The binder covers a stretch of beta strands and adjoining loops on bacterial single-stranded DNA-binding protein, where exposed leucines and tryptophans sit among charged side chains. Every structure and binding effect described here is a computational prediction rather than a measurement.

Target sequence: MAGSVNKVILIGNLGKDPEIRVLENGTKLARFSIATSENYTDKTTGERRDITDWHNIVVWRGLADVVEKYLTKGQKVYIEGKLKTRSWQDEAGATKYSTEVVADNMTMLSSKSENTNSSKQPDFNTGNTPEKPKPMSGGLSEDDDDDLPF

Starting binder: DDEYYDRFFKKMDKSIKEFKEKIEEKKSEEERRRGEEILEEMEDFFFDMFLNIWDVIEDHQRKGGNEEKLDRRIERILAEMDREFEKFIKQLQ

The two are predicted to dock like this:
């Protein structure tokens, strides 16, 4: 297809452990979400604010093996891939759309032990922390009773 | 629920094997190369159908639904796989 580009590049942190499925022939799929944040100054109040977006990532085969072995909640990753939108029907027969980044390249940017000394991962959960890391499924927020604390 | 993933896998495996056999029947290297490109597109489509099955099952579990409705929703996806497989085979011909 000439004249089109479908490329996604993201760096972000996992909100929870990845979901893994293993097919009967040993092929693996993994799904997880990563958070990206932007900050800006609210023109009305003059205050600094953060906006967080969640991105649904799917990986297949060899990358899924890496995800299963090494990727856990809170870790920072670099993702390259493409956007794909799928349609399916919910219980009521309505058409639903799922948009995901199908990753073809991934680089882990944090190690298992990096959390011990890094200020990038606020590990102290300040005094009144809403410590409710909830399972996230493919970034469908309607399935999740709880939001991530931002 | 494992039953639906197994049904998908069996259909995918059968379809891929059949498609590869037809590629091997091609007489020229150019035809075989084109067949391999179509095979990759077909595998990507099957990957999408698996993710659809995964979403359908999770939606069913989340919303609490009728098992007969779930079965029909899965059968529609499997039927779509059959229809698209026929189109991929035509592209090879």
């Amino acid at each position: 297809m000439a004249g089109s580009v479908n490329k996604v590049i993201l760096i972000g942190n996992l909100g929870k452990d990845p979901e893994i499925r293993v097919l009967e022939n040993g092929t693996k799929l993994a799904r997880f979400s990563i958070a990206t944040s932007e900050n800006y100054t609210d023109k009305t109040t003059g205050e600094r604010r953060d906006i967080t977006d969640w991105h649904n990532i799917v990986v297949w085969r060899g990358l899924a093996d890496v995800v299963e072995k090494y990727l856990t909640k809170g870790q920072k990753v670099y993702i390259e891939g493409k956007l794909k939108t799928r349609s399916w029907q919910d219980e009521a027969g309505a058409t639903k759309y799922s948009t995901e980044v199908v990753a073809d390249n991934m680089t882990m940017l944090s190690s298992k032990s990096e959390n011990t000394n890094s200020s990038k991962q606020p590990d102290f959960n300040t005094g009144n922390t809403p410590e409710k890391p909830k399972p996230m499924s493919g970034g469908l927020s309607e399935d999740d009773d709880d939001d991530l604390p931002f | 629920d494992d039953e639906y993933y197994d049904r998908f896998f069996k259909k995918m495996d059968k379809s891929i094997k059949e498609f590869k056999e037809k590629i091997e029947e091609k007489k020229s290297e150019e035809e075989r190369r084109r067949g391999e490109e179509i095979l990759e597109e077909m595998e990507d489509f099957f990957f999408d159908m698996f993710l659809n099955i995964w979403d359908v099952i999770e939606d069913h579990q989340r919303k609490g639904g009728n098992e007969e409705k779930l079965d029909r929703r899965i059968e529609r996806i499997l039927a779509e796989m059959d229809r698209e497989f026929e189109k991929f085979i035509k592209q090879l011909q």

The binder lays helix 2 across the strands, with helix 1 near target Leu23 and helix 3 near target Glu91. Each trial mutates the working design, meaning the best binder so far.

If the binder is given Phe9 to Met and Glu58 to Lys, it is predicted to bind worse. Met9, on helix 1, keeps the ring's contacts with target Leu23, Glu24 and Asn25. Lys58, on helix 2, turns a repulsion from target Glu19 into a salt bridge, but now sits near the positive target Arg31. Binder Asp59 also loses contact with target Asp90 and Glu91. Neither mutation can be blamed alone.

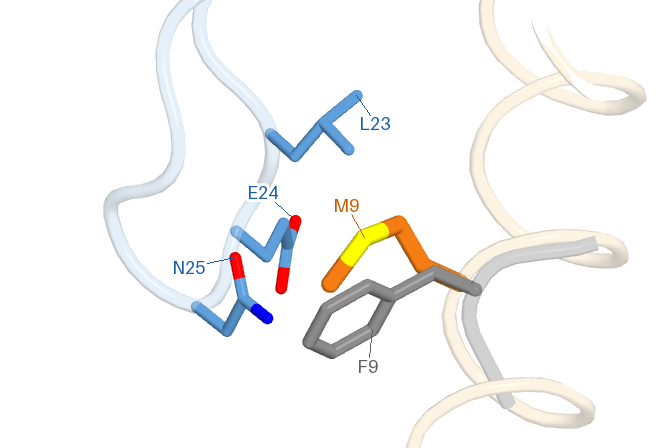
Phe9 to Met beside target Leu23, Glu24 and Asn25, with the old side chain gray, the new one orange and target residues blue, as in all close-ups. Each close-up shows one of several predicted models, with close polar atoms joined by dashes; the text counts only contacts that most of the models share.

The variant with Asp59 to Val and His60 to Tyr, modelled with the target, is seemingly a much weaker binder. Asp59, late in helix 2, lay against target Trp88 and Asp90 and hydrogen-bonded to the Glu91 backbone. The binder shifts, and Val59 meets Leu148 and Pro149 in the target's tail instead. His60 only grazed target Glu91, and Tyr60 finds no lasting partner.

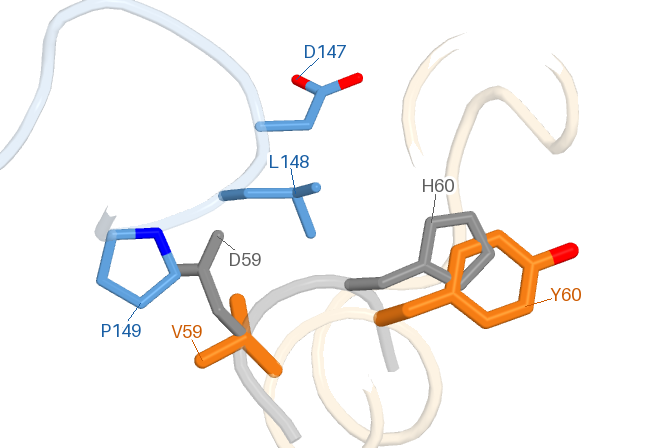
Asp59 to Val and His60 to Tyr near target Asp147, Leu148 and Pro149, with the old binder overlaid on the new placement.

Combining Leu51 to Asp, Asp59 to Tyr and Arg73 to Lys seems to hurt predicted binding badly. No reliable placement emerges, so the new contacts are unknown. Leu51, midway along helix 2, lay against target Leu29, Val58 and Arg86, and burying a charge there is a plausible problem. The other two mutations may also disturb contacts around target Asp90 and Glu91.

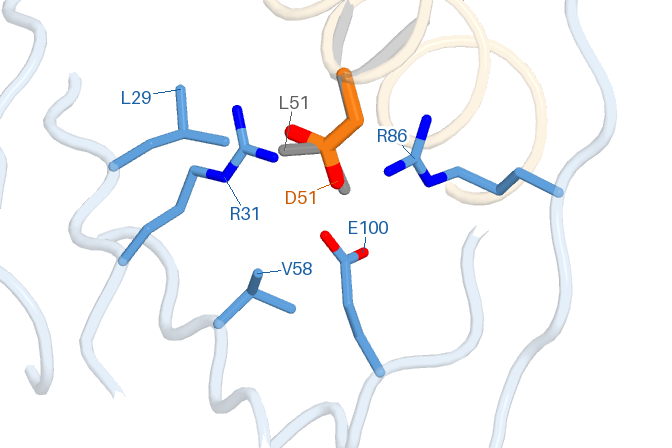
Leu51 to Asp, overlaid on the earlier complex, among target Leu29, Arg31, Val58, Arg86 and Glu100.

With Asp6 to Lys, Phe47 to Asp and Glu58 to Asp, the binder is predicted to bind more tightly than the working design. Lys6, on helix 1, removes a repulsion from target Glu24. Asp47, on helix 2, gives up the ring's contact with target Leu29 but stays against Trp60 and gains a salt bridge to Arg61. Asp58 still faces the like charge of target Glu19. Better charge matching is a reasonable inference, though the credit is shared. All three mutations carry forward.

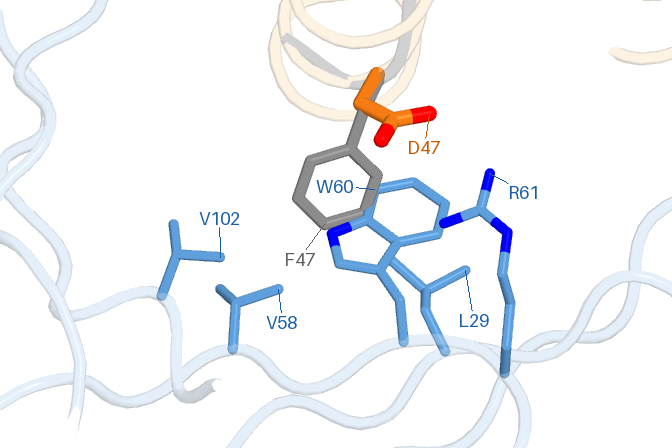
Phe47 to Asp beside target Leu29, Val58, Trp60 and Arg61.

What Tyr5 to Val, Phe9 to Glu and Arg73 to Ala do, basically, is leave predicted binding as it was. Val5, on helix 1, only brushes target Arg21, where the tyrosine rested. Glu9 touches target Leu23 and hydrogen-bonds to the Glu24 backbone despite their like charges. Ala73 loses the arginine's hydrogen bond to the target Gln89 backbone, while binder His60 and Lys63 pick up target Glu91 and Asp90. Gains and losses may cancel, and the working design stays.

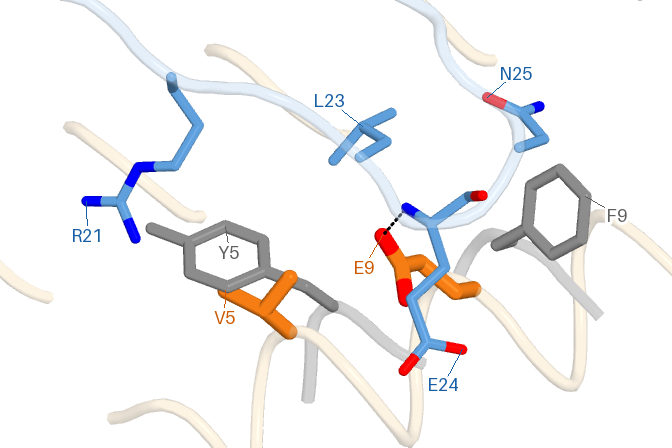
Phe9 to Glu and Tyr5 to Val near target Arg21, Leu23, Glu24 and Asn25.

Give the binder Phe9 to Met, Leu51 to Met and Gly65 to Leu, and it is expected to bind worse. Met9 trades target Glu24 for Leu23. Met51 keeps the leucine's partners and adds target Arg31, so touching more residues is no guarantee of improvement. Leu65, in the loop after helix 2, hardly reaches target Glu91, but neighboring Asn66 loses its backbone hydrogen bond to that residue. Replacing a flexible glycine may have altered the loop.

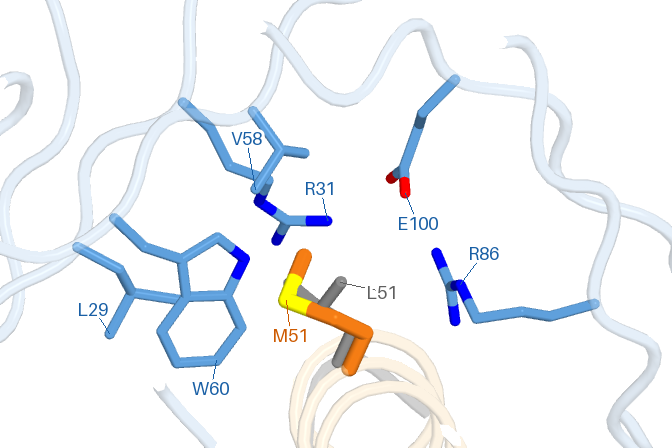
Leu51 to Met among target Leu29, Arg31, Val58, Trp60 and Arg86.

The variant with Asp47 to Val and Asp59 to Tyr looks like a much weaker binder in the modelled complex. Val47 still touches target Trp60 but cannot form the salt bridge to Arg61. Tyr59 reaches past target Trp88 to Asp90 and Lys96. The binder shifts, and its Leu51 comes away from target Trp60.

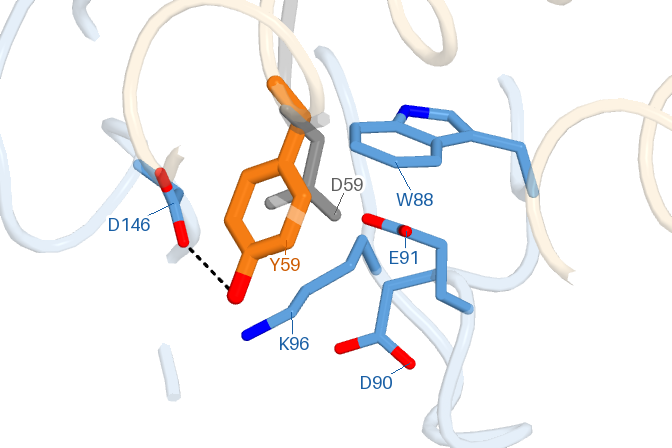
Asp59 to Tyr near target Trp88, Asp90, Glu91 and Lys96, with the old binder overlaid on the new placement.

Pairing Tyr5 to Asp with Leu51 to Trp seems to hurt predicted binding severely. The binder has no dependable placement. Tryptophan may be too bulky for the leucine's space among target Leu29, Val58, Trp60 and Arg86, though removing the Tyr5 ring from target Arg21 could contribute.

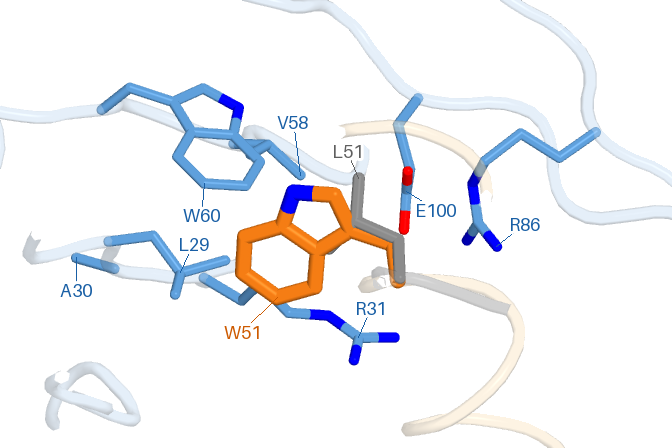
Leu51 to Trp, overlaid on the earlier complex, among target Leu29, Val58, Trp60 and Arg86.

With Phe8 to Gly, Met12 to Phe and Asp59 to Tyr, the binder is expected to bind about as tightly as the working design. The two helix 1 positions only skimmed target Leu23 and now make no steady contact. Tyr59 again meets target Trp88, Asp90 and Lys96. Tyrosine can evidently be accommodated here, which casts suspicion on Val47 in the earlier pair without proving it responsible. None of these mutations is kept.

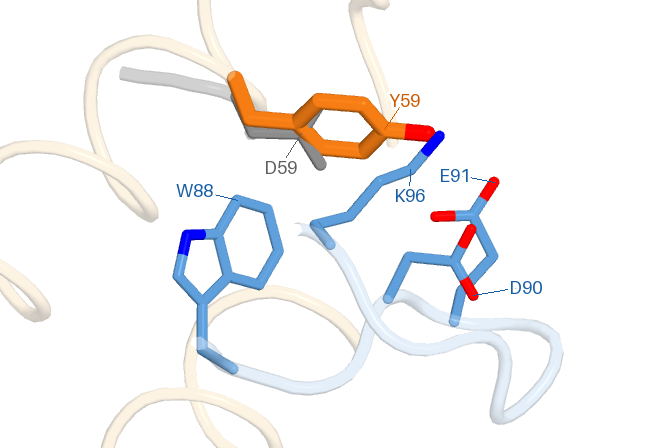
Asp59 to Tyr beside target Trp88, Asp90, Glu91 and Lys96.

What Lys6 to Arg, Asp55 to Glu and Arg73 to Leu do is reduce predicted binding. Arg6 gains a salt bridge to target Glu24, and Leu73 loses the hydrogen bond to the target Gln89 backbone. Asp55, on helix 2, bridged both target Arg31 and Arg86. Glu55 keeps Arg86 and a hydrogen bond to Ser98, but loses Arg31 and Trp88. The shorter acid probably fits this cluster better.

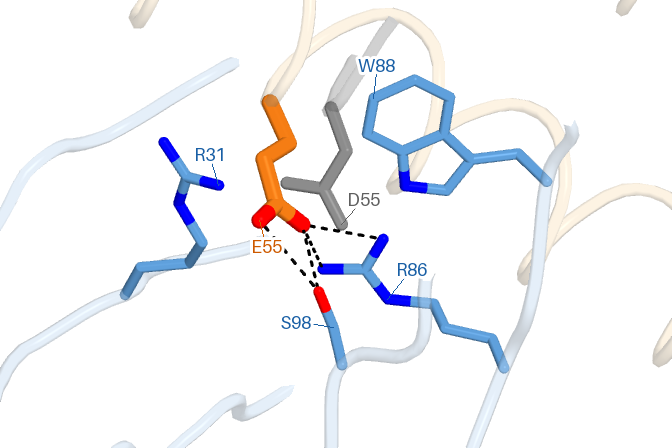
Asp55 to Glu among target Arg31, Arg86, Trp88 and Ser98.

If the binder gets Phe50 to Asn and Val56 to Thr, both on helix 2, it is predicted to bind worse. Phe50 covered target Arg21, Leu23 and Leu29, whereas Asn50 touches only Trp60. Thr56 largely loses the valine's contact with target Trp88. Both put polar groups where greasy ones met the target, which probably explains the loss.

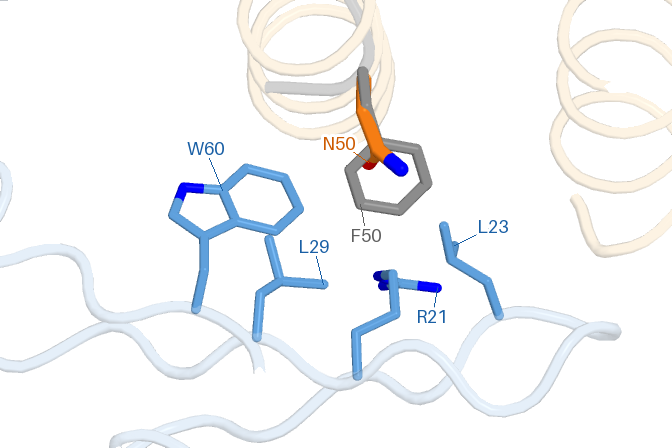
Phe50 to Asn near target Arg21, Leu23, Leu29 and Trp60.

Modelled with the target, the variant with Asp44 to Thr and Asp59 to Ile is seemingly a far weaker binder. Position 44, on helix 2, scarcely touches target Lys84 either way. Ile59 leaves target Trp88 for Leu148 as the binder shifts, and hydrogen bonds to target Ser87 and Ser98 disappear. This echoes Val59, suggesting that beta-branched hydrophobic residues suit this position poorly.

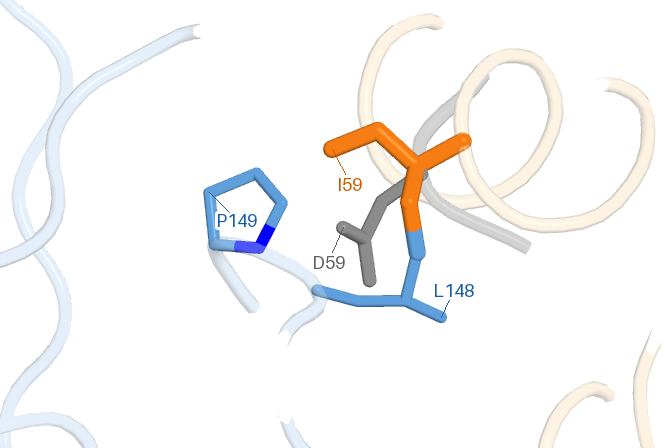
Asp59 to Ile near target Leu148 and Pro149, with the old binder overlaid on the new placement.

The combination of Tyr5 to Phe, Phe9 to Trp and Asp55 to Leu seems to hurt predicted binding greatly. The new rings keep their predecessors' partners. Leu55, however, merely rests against target Arg31, with both salt bridges and the Ser98 hydrogen bond gone, and the binder shifts. Leaving two target arginines without their acid is the likeliest cause.

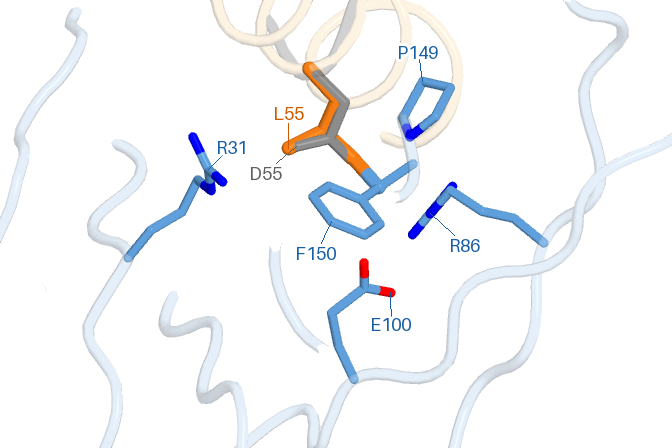
Asp55 to Leu near target Arg31, Arg86 and Glu100, with the old binder overlaid on the new placement.

With Asp48 to Ser, Phe50 to Leu and Arg73 to Ala, the binder is predicted to match the working design, which stays. Ser48, on helix 2, loses a salt bridge to target Lys84 but still touches Arg86. Ala73 retreats from the target, while binder His60 gains a hydrogen bond to target Glu91. Unlike asparagine, Leu50 still covers target Leu23 and Leu29, so hydrophobic character may matter more here than a ring.

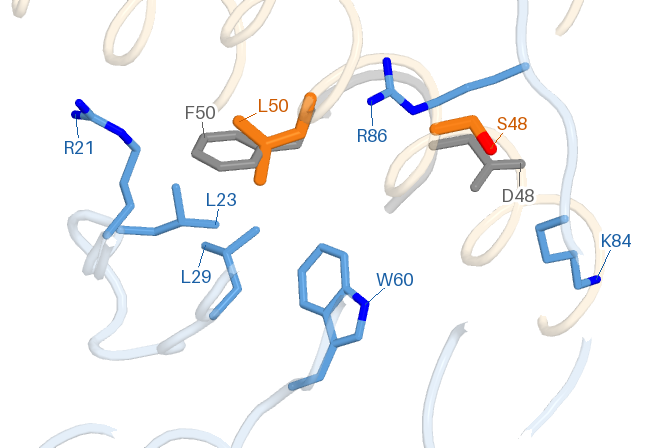
Phe50 to Leu and Asp48 to Ser near target Leu23, Leu29, Trp60, Lys84 and Arg86.

Basically, Lys6 to Leu and Asp44 to Ser leave predicted binding unchanged. Leu6 lies against target Glu24 as the lysine did, suggesting that a positive charge is optional there. Ser44 adds a hydrogen bond to target Lys84 with no evident net benefit. Neither is kept.

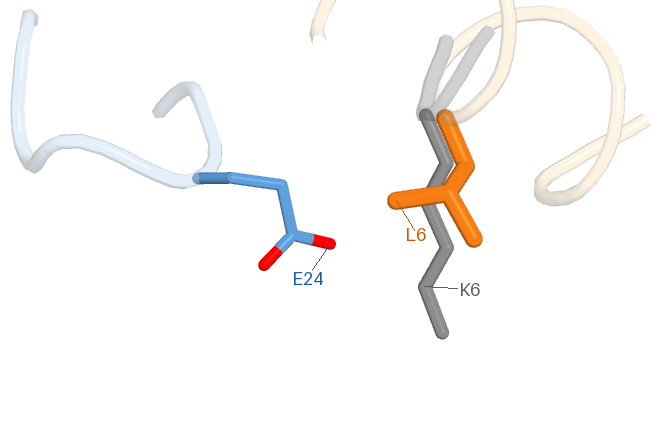
Lys6 to Leu beside target Glu24.

If the binder is given Asp48 to Trp and Asn52 to Trp, it is expected to bind much worse. Trp48 lies along target Lys84, Thr85 and Arg86 without the salt bridge. Asn52, on helix 2, hydrogen-bonded to target Arg86 and the Ser87 backbone, and Trp52 does neither. Binder Leu51 also loses target Arg86, so the large rings may be propping the helix away.

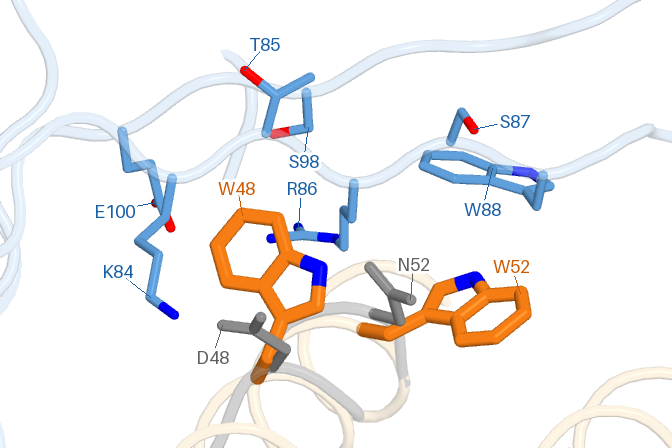
Asp48 to Trp and Asn52 to Trp along target Lys84, Thr85, Arg86, Ser87 and Trp88.

The variant with Phe9 to Glu and Arg73 to Ala is seemingly a stronger binder in the modelled complex. Glu9 touches target Leu23 but sits near the like charge of Glu24, so its contacts offer little explanation. Ala73 keeps only target Glu91, while binder His60 hydrogen-bonds to Glu91 and Lys63 bridges to target Asp90. Removing the arginine may make room for them. Both mutations carry forward. The same pair made no difference when Val5 came with it, which suggests Tyr5 is worth keeping.

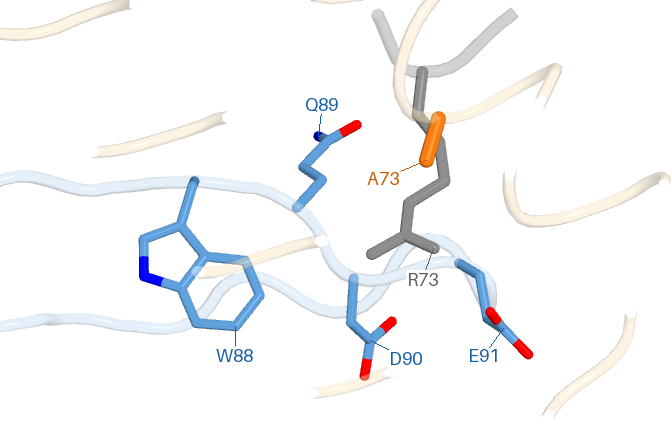
Arg73 to Ala near target Trp88, Gln89, Asp90 and Glu91.

Asn52 to His together with Ala73 to Asp seems to hurt predicted binding badly. His52 touches target Arg86 and Trp88 but, like tryptophan, loses both of the asparagine's hydrogen bonds. The backbone hydrogen bond from binder Leu51 to target Arg86 goes too. Asp73 drops contact with target Glu91, perhaps repelled by that acidic loop, so either mutation could contribute.

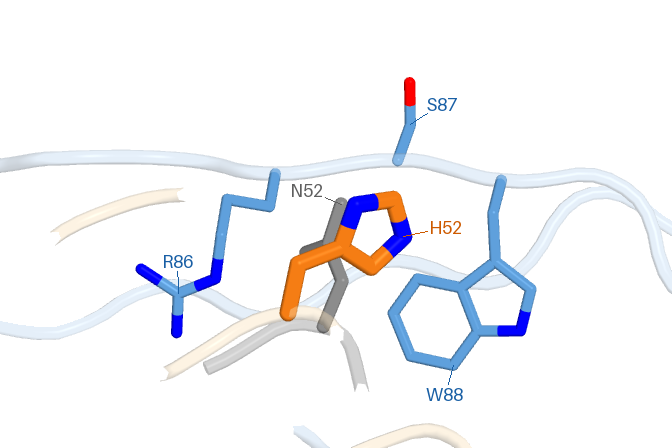
Asn52 to His beside target Arg86, Ser87 and Trp88.

The best design overall carries Asp6 to Lys, Phe9 to Glu, Phe47 to Asp, Glu58 to Asp and Arg73 to Ala. It is predicted to bind better than the starting binder, with a confidently modelled interface.

Final binder: DDEYYKRFEKKMDKSIKEFKEKIEEKKSEEERRRGEEILEEMEDFFDDMFLNIWDVIDDHQRKGGNEEKLDRAIERILAEMDREFEKFIKQLQ

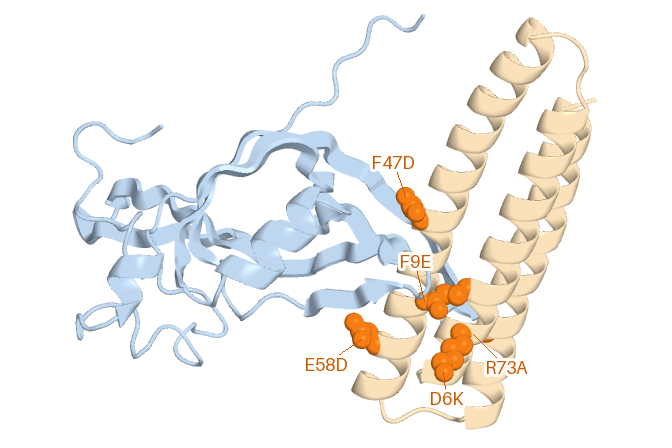
The whole final complex, with the target pale blue, the binder pale orange and side chains that differ from the start as orange spheres.

Because mutations came in groups, most preferences are inferences, but the predictions favor an interface carried by helix 2. They favor a hydrophobic residue at 50 over target Leu23 and Leu29, and leucine at 51 against target Val58, Trp60 and Arg86. Asn52 supplies hydrogen bonds to target Arg86 and Ser87, while Asp55 bridges target Arg31 and Arg86. Trp54 and Val56 add cover over the strands, although Trp54 is never varied.

Around that core, the predictions favor Asp47 near target Arg61, Tyr5 against target Arg21, and a non-acidic residue at 6. Ala73, paired with Glu9, goes with His60 and Lys63 engaging the target's acidic loop. They disfavor charge or extra bulk at 51, rings at 52, a longer or greasy side chain at 55, asparagine at 50, and valine or isoleucine at 59.